# Fitting a nanobody to a charged cupin surface

This site on a cupin domain-containing protein from Haloprofundus posed a problem of mixed chemistry. Acidic loops lay alongside arginines, with prolines and other nonpolar residues among them. A binder had to cover the greasy surface while giving each charge or polar group it buried a partner to replace the lost water.

Target sequence: MSYRLVDSDAVDPTPDRPCELRRLTAAAGLEQMAVNRFRAEPGEQIPLMYHSHERQEEAFFVLSGTLFVETPEETFEVDEGCLFAVSPGDPQRAHNPEDADAPVDVLAVGAPKVSGDATAYDP

Starting nanobody (VHH) sequence: QVQLVESGGGLVQAGGSLRLSCAASRRWLYSLSIAWFRQAPGKEREFVAKIFWGGGRTTYGDSVKGRFTISRDKGKNTVYLQMDSLKPEDTAVYYCAAREYIYDGDEDEPKDYWGQGTQVTVSS

Structure prediction before any mutation:
Amino acid sequence: MSYRLVDSDAVDPTPDRPCELRRLTAAAGLEQMAVNRFRAEPGEQIPLMYHSHERQEEAFFVLSGTLFVETPEETFEVDEGCLFAVSPGDPQRAHNPEDADAPVDVLAVGAPKVSGDATAYDP
Amino acid sequence: QVQLVESGGGLVQAGGSLRLSCAASRRWLYSLSIAWFRQAPGKEREFVAKIFWGGGRTTYGDSVKGRFTISRDKGKNTVYLQMDSLKPEDTAVYYCAAREYIYDGDEDEPKDYWGQGTQVTVSS
């Protein structure tokens, strides 16, 4: 059988991370894309540093709260129910500001699924 | 690349206090954890304390809980280790270390960076 159903609330958080990470890619056995659920408390960052990907396209869908995405040109406020897409080569930093009043829950998707693709951006 | 520079080590009498500093050379620290480790002669390196830069969550090794406090100053890109009620057993070289979390799909390949270390000597 090639179908999998994953309840993301039933996937244990990965220990020792900058914010809560639930690894749905592995739980669902995905081979061509990465899909992970993050929950960032105020002041926490989705744990990809200010970075760019050489080949991978990324998207963040906000499940609850507001995600702030810093780029070299501006900061975007991504509200609940919105999707933010990042092209390969474009740097970004997704986070929950320290002065936020609630956590943010985000579904992060990356395709293709590659390793070693991220490059730190240190302006 | 993150360069880490420790300072504040020295000689102190038992029961005294010292504050170590770890200055980071990189502007963007939000996805890093910054930790202190120590190594006494003839012993393995021991975890002392950690702070996640973005959220400020901290953890401590059992041998230092209640005596040491880790903190950060975002304006100075610096992490501090306040060491109180020092004991001769705290004598060691203290290292600042950073862990950079990089996600590229389902594989974690964190990068670790280490400072040069600073000597702390606690006399009885």

Numbering runs sequentially along each chain and follows no antibody scheme. The structures and binding effects described here were all predicted by a model, so experiments might tell a different story.

In the starting design, the binder's CDR2 placed F52 against target D16, R17 and P18, while its K50 and R57 formed salt bridges with target D16 and E44, respectively. In CDR3, Y103 lay against target L21 and P47, and D108 paired with target R17 and R23. Each variant was made from the incumbent, the best design up to that point, and compared with it.

## E109Y/P110Y

The modelled interface improved with E109Y/P110Y, and this variant became the incumbent. Neither of the original CDR3 residues had made a lasting contact with the target. Afterwards, Y109 only grazed target G116 and A118, Y110 still had no stable partner, and binder S31 lost its contact with target M49. These contacts did not explain the gain, and neither mutation could be credited alone.

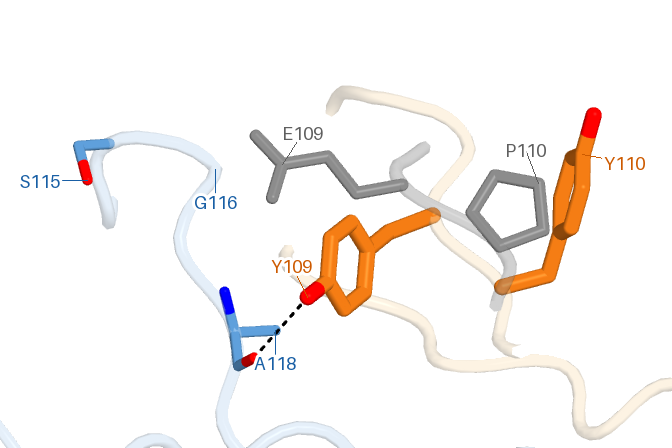
E109Y/P110Y near target S115, G116 and A118, with old side chains in gray, new ones in orange and target residues in blue. Each close-up shows one of several predicted models, with close polar atoms joined by dashes; the text goes by what most predictions agree on, which may be fewer bonds.

## F52L/G105A

F52L/G105A was strongly disfavored by the calculation. In the incumbent, the F52 ring covered target D16, R17 and P18, and the backbone of CDR3 residue G105 hydrogen-bonded to target N36. The variant could not be placed reliably, leaving no new contacts to inspect. Leucine may have been a poor substitute for a flat ring against proline, or alanine may have crowded the CDR3 backbone.

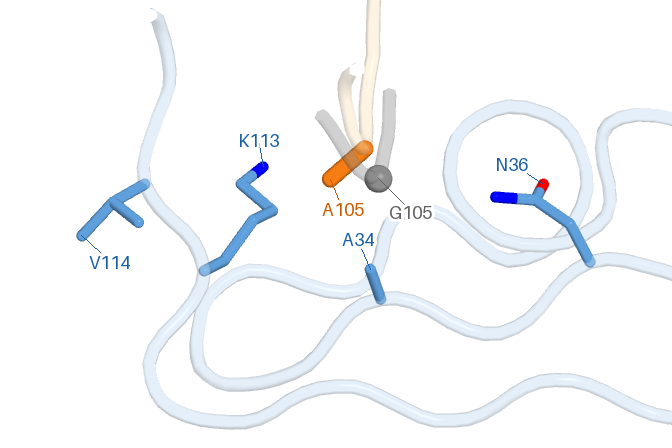
G105A with target A34, N36, K113 and V114.

## S31A/G55V/E107L

With S31A/G55V/E107L, the modelled interface deteriorated sharply. S31 in CDR1 had rested on target P47, G55 in CDR2 had skimmed target P42 to E44, and E107 in CDR3 had lightly touched target R23, S115 and G116. No dependable binding arrangement emerged for the variant. Each mutation made its position more hydrophobic, perhaps unsuitably for such polar surroundings, but their effects could not be separated.

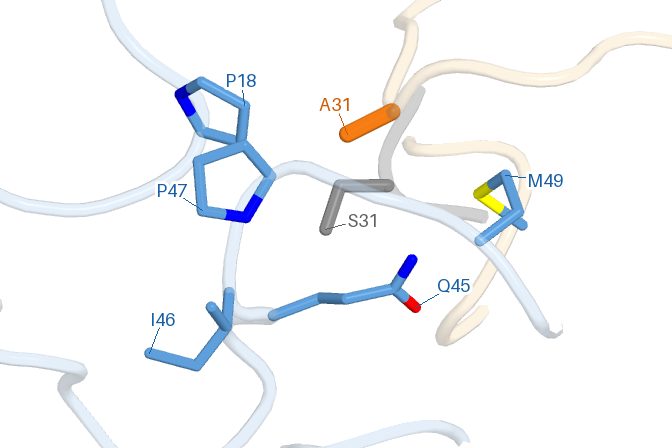
S31A with target P18, Q45, P47 and M49.

## F52D/R57Q

The calculation heavily disfavored F52D/R57Q. These CDR2 mutations removed both the ring lying on target D16 to P18 and the arginine that linked target E44 with the backbone of target R17. The resulting pose was too uncertain to interpret. Adding a negative charge beside target D16 while removing a positive one beside target E44 plausibly spoiled the electrostatic match.

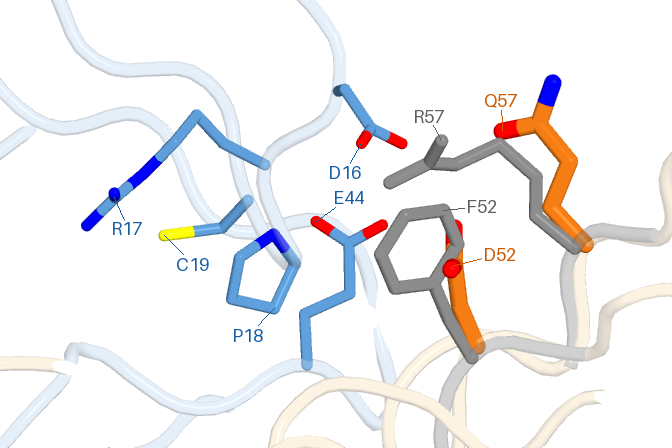
F52D/R57Q laid onto the earlier design's pose, with target D16, R17, P18 and E44.

## Y103M/Y109F

Y103M/Y109F was favored by the calculation, and both mutations were carried forward. Y103 had sat among target L21, N36, F38, P47 and M49, with a hydrogen bond to N36 and a backbone pairing with target L48. M103 gave up the N36 bond, nestled against target L21, F38, P47 and L48, and paired its backbone with those of target P47 and M49. Neighboring binder I102 also came to rest on target M49.

F109, meanwhile, settled against target A118, which the tyrosine had only brushed. A flexible methionine may have let CDR3 fit the nonpolar patch more closely, and losing the hydroxyl at binder position 109 may have suited the alanine methyl group.

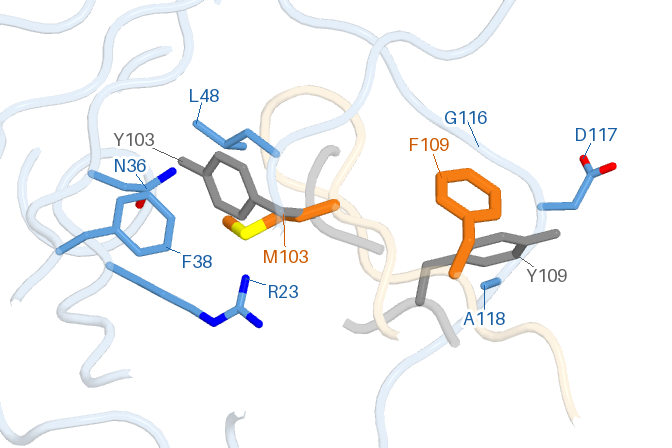
Y103M/Y109F with target N36, F38, L48 and A118.

## R26Y/F109Y

The modelled interface deteriorated greatly under R26Y/F109Y. Position 26 in CDR1 had no persistent target contact as either residue, while restoring tyrosine at binder position 109 lost the packing against target A118. Binder R57 gained a hydrogen bond to the backbone of target P18. The hydroxyl may have been unwelcome beside A118, although so small a contact change hardly accounted for so large a decline.

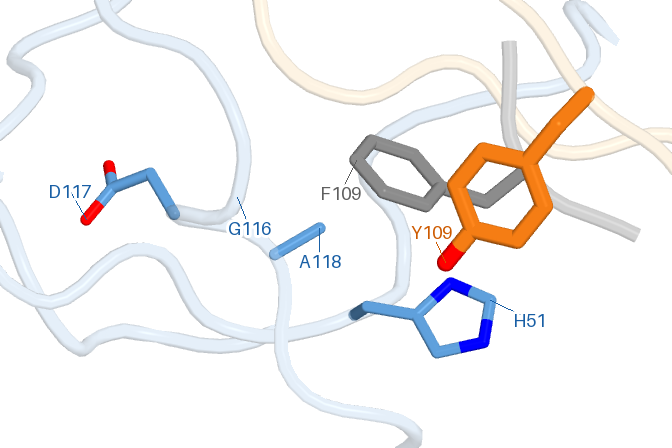
F109Y with target H51, G116, D117 and A118.

## G105D/E107P

G105D/E107P was disfavored by a wide margin in the calculation. G105 had made glancing contact with target A34, N36, L48 and Q56, whereas D105 hydrogen-bonded to target N36 and, through its backbone, to target R23. Binder position 107 moved from target S115 to T14 as the pose shifted.

Binder S31 and G55 picked up contacts with target M49 and G43, respectively, but I102 left target M49, and M103 lost both target L21 and its backbone bond to target P47. Replacing a glycine and adding a proline probably reshaped CDR3 at the expense of its central contacts.

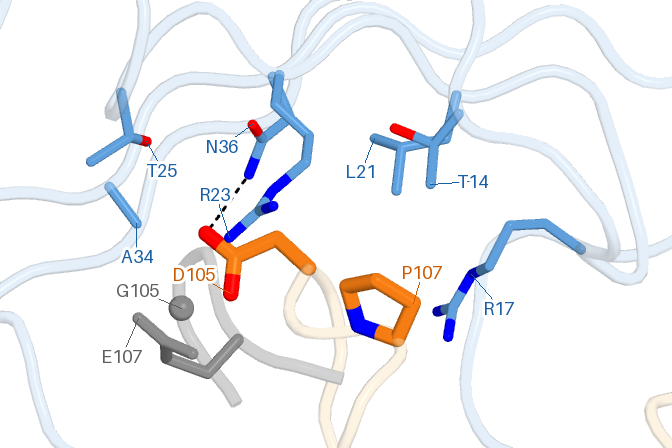
G105D/E107P with target T14, R23 and N36, the old binder laid onto the new pose.

## L29I/Y101R/D104N

A large deterioration of the modelled interface followed L29I/Y101R/D104N. In CDR1, I29 lost the faint contacts that leucine had made with target Q45 and R93. In CDR3, N104 hydrogen-bonded to target Q56 and the V114 backbone, residues the aspartate had only grazed. Y101 had lain against target P18, but R101 brought a positive charge close to target R17. That repulsion was the most evident liability, though it was not tested alone.

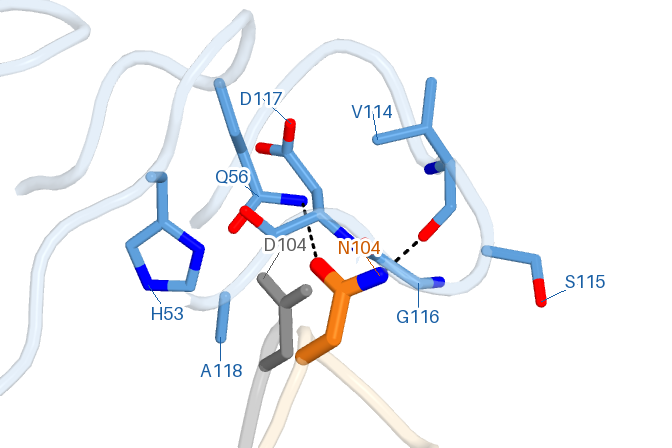
D104N with target Q56, V114, S115 and G116.

## G54A/D106H

The calculation strongly disfavored G54A/D106H. In CDR2, A54 stayed at the edge of target G43 and E44, much as glycine had. D106 in CDR3 had hydrogen-bonded to target T25 and N36 and, through its backbone, to target R23, whereas H106 merely leaned on target K113. The binder shifted, its S31 meeting target M49 and its framework K74 losing its packing against target E98. Histidine apparently could not reproduce the bonding of the compact carboxylate.

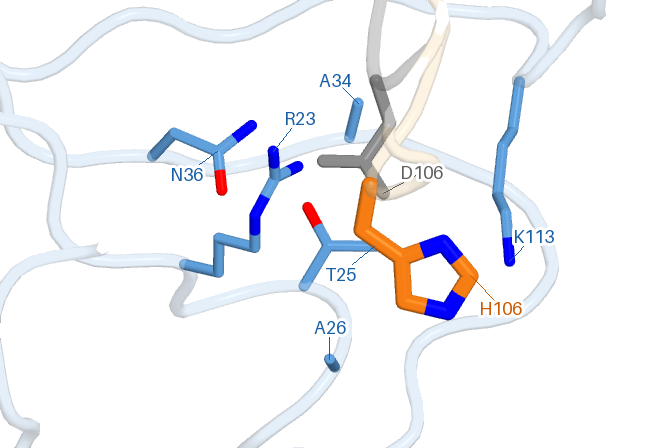
D106H with target R23, T25, N36 and K113.

## S31T/F52Y/F109E

S31T/F52Y/F109E made the modelled interface deteriorate severely. In the incumbent, S31 sat against target P18 and P47, F52 against target D16 to P18, and F109 against target A118. The variant gave no trustworthy pose. The extra methyl or hydroxyl may have crowded the region around target P18, or the glutamate may have been repelled by nearby target D117.

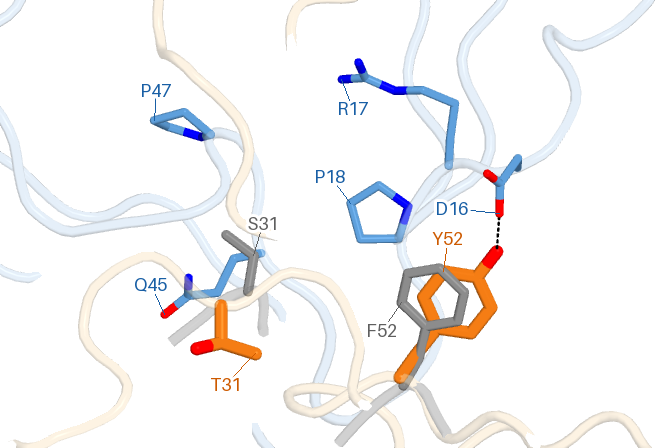
S31T/F52Y with target D16, R17, P18, Q45 and P47.

## G54Y/G55L/F109N

G54Y/G55L/F109N was heavily disfavored by the calculation. Both CDR2 glycines had just reached the target loop around G43 and E44, and F109 had covered target A118. With no reliable placement of the variant, the cause remained uncertain. Bulky residues could have distorted a glycine-rich turn, while asparagine offered little nonpolar surface in place of the ring.

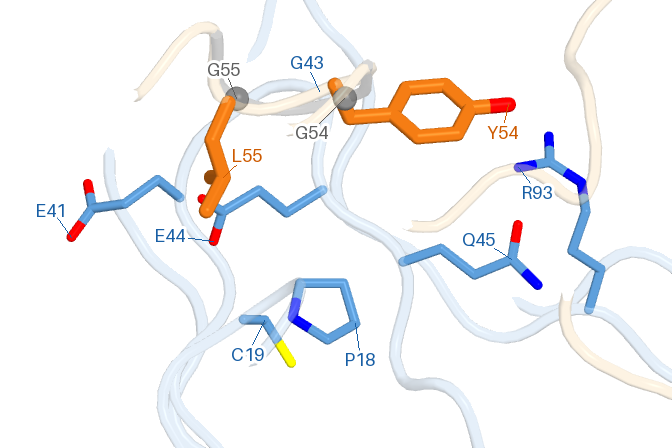
G54Y/G55L laid onto the earlier design's pose, with target G43, E44 and Q45.

## M103Y/F109K

The modelled interface deteriorated with M103Y/F109K. Y103 recovered its hydrogen bond to target N36 but lacked methionine's contact with target L21 and its backbone pairing with target P47 and M49. K109 extended along target G116 to A118, where phenylalanine had met A118 alone.

In the shifted pose, the backbones of binder S31 and G105 bonded to target Q45 and N36, respectively. However, I102 left target M49, and D106 lost its bonds to target T25 and N36. The rigid tyrosine may have competed with D106 for that asparagine.

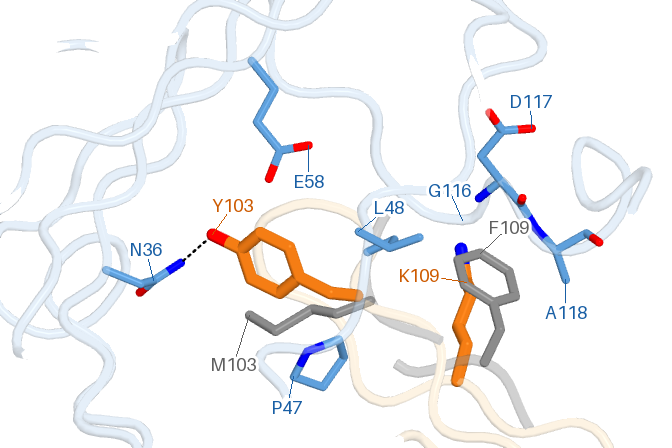
M103Y/F109K with target N36, P47, L48, D117 and A118.

## K50R/D106W

The calculation disfavored K50R/D106W. Although arginine preserved the charge in CDR2, it did not keep lysine's salt bridge to target D16. W106 spread over target T25, M33, A34 and K113 but gave up the aspartate's hydrogen bonds, and binder I102 lost target M49. The broader packing seemed insufficient to repay those combined losses.

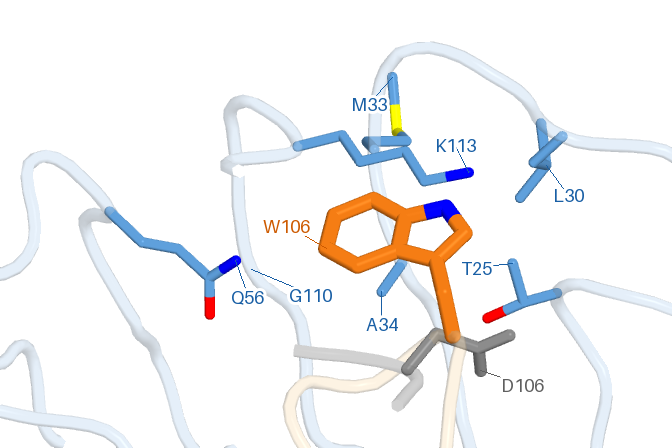
D106W with target T25, M33, A34 and K113.

## D106L/D108G

With D106L/D108G, the modelled interface deteriorated steeply. L106 kept the backbone bond to target R23 and lay against target K113 and V114, but lost the bonds to target T25 and N36. G108 only skimmed target R17 and R23, where aspartate had formed salt bridges. The pose moved, costing I102 its contact with target M49 and M103 its backbone bond to target P47. Removing both carboxylates probably left this basic patch poorly compensated.

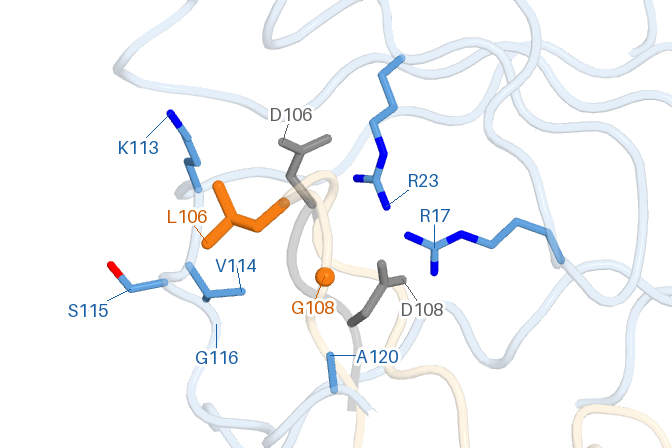
D106L/D108G with target R17, R23, K113 and V114.

## R26Y/Y30R/L32F

The calculation favored R26Y/Y30R/L32F, making this CDR1 variant the incumbent. Y30 had only brushed target Q45 and R93, whereas R30 hydrogen-bonded to target Q45, lay against Q45 and H95, and formed a salt bridge with target E70. Y26 went from no stable contact to a light touch on target R93 and D122, and binder position 32 remained unengaged.

Binder W28 gained contact with target P123, R57 bonded to the target P18 backbone, and D104 bonded to target S115, while D106 lost its backbone bond to target R23. Arginine's reach and charge offered the likeliest explanation, although Y30R was not isolated. The presence of R26Y here also suggested that F109Y had been the problem in their earlier pairing.

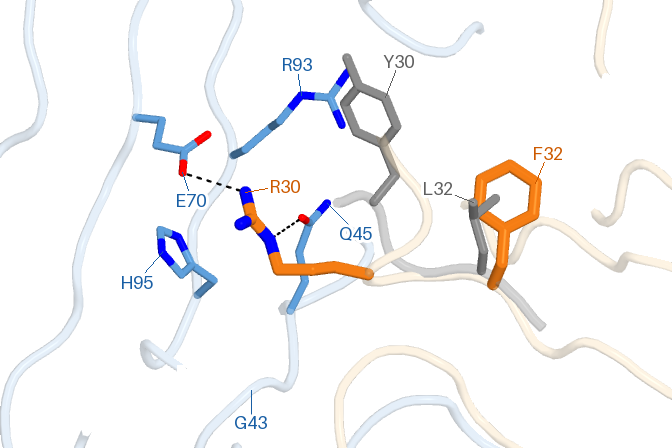
Y30R/L32F with target Q45, E70, R93 and H95.

## R57Q/Y101N

R57Q/Y101N caused a large deterioration in the modelled interface. Q57 still hydrogen-bonded to target E44 but lacked arginine's salt bridge and its bonds to the backbone of target R17 and P18. N101 remained against target P18, as tyrosine had been. Binder D106 regained its bond to target R23, but R30 lost its bond to target Q45, S31 its packing on target P47, and D104 its bond to target S115. Glutamine was probably too short, and lacked the charge, to tie the target's loops together.

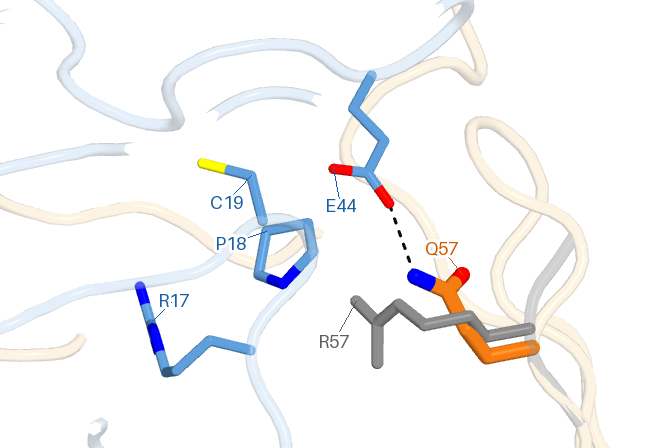
R57Q with target R17, P18, C19 and E44.

## R30S/D108Y

R30S/D108Y was strongly disfavored by the calculation. Of arginine's contacts, S30 kept only the packing against target Q45. Y108 rested on target R17 and L21 instead of forming salt bridges with target R17 and R23. Binder D106 traded its backbone bond with target K113 for one with target R23, while M103 and D104 lost bonds to target P47 and S115, respectively. Neutral packing appeared to be a poor exchange for complementary charges.

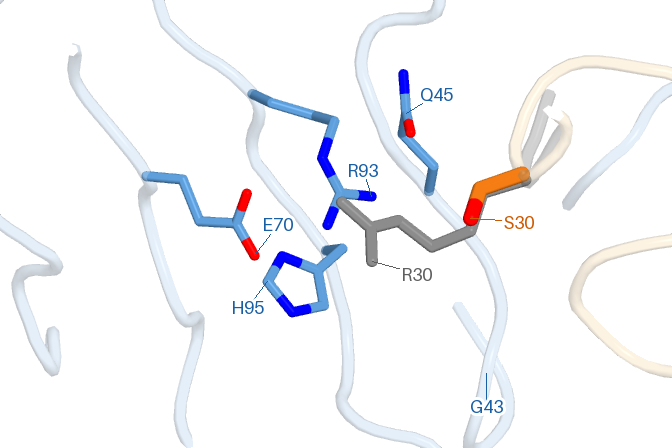
R30S with target Q45, E70, R93 and H95.

## The resulting design

The best design overall was the R26Y/Y30R/L32F variant, which differed from the start by R26Y/Y30R/L32F/Y103M/E109F/P110Y. The calculation strongly favored it over the starting nanobody, and its interface was predicted with confidence.

Final sequence: QVQLVESGGGLVQAGGSLRLSCAASYRWLRSFSIAWFRQAPGKEREFVAKIFWGGGRTTYGDSVKGRFTISRDKGKNTVYLQMDSLKPEDTAVYYCAAREYIMDGDEDFYKDYWGQGTQVTVSS

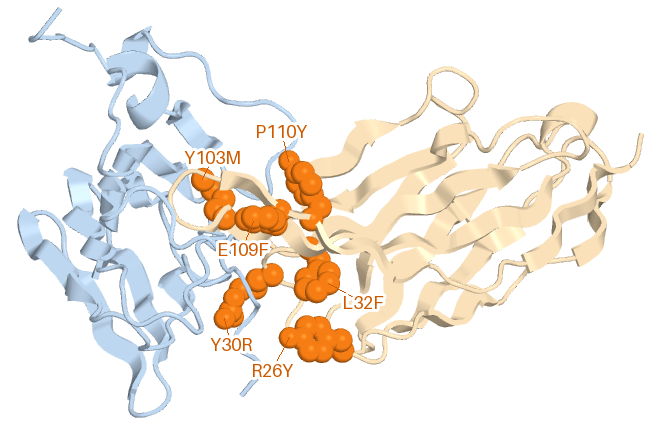
The whole final complex, with the target in pale blue, the binder in pale orange and side chains that differ from the start as orange spheres.

## What this target wanted from a binder

The predictions favored a CDR3 with a nonpolar center and acidic residues beside it. Flexible M103 fitted against target L21, F38, P47 and L48 while its backbone paired with the target's. Aspartate suited binder position 106, facing target T25 and N36, and position 108, facing target R17 and R23. Binder D104 engaged the target's S115 to D117 loop, and phenylalanine was preferred at binder position 109, although it was not among the final design's firm contacts.

Elsewhere, the predictions favored aromatic F52 and Y101 against target P18, and basic binder residues opposite target acids: R30 with E70, K50 with D16, R57 with E44 and K74 with E98.

Because mutations always came in groups, these individual preferences remained inferences. The changes to avoid, as modelled, were removing those charge pairs, placing a positive charge near target R17, and enlarging the binder's glycines at positions 54, 55 and 105. New local contacts did not compensate when the pose shifted and CDR3 lost its backbone pairing with target P47.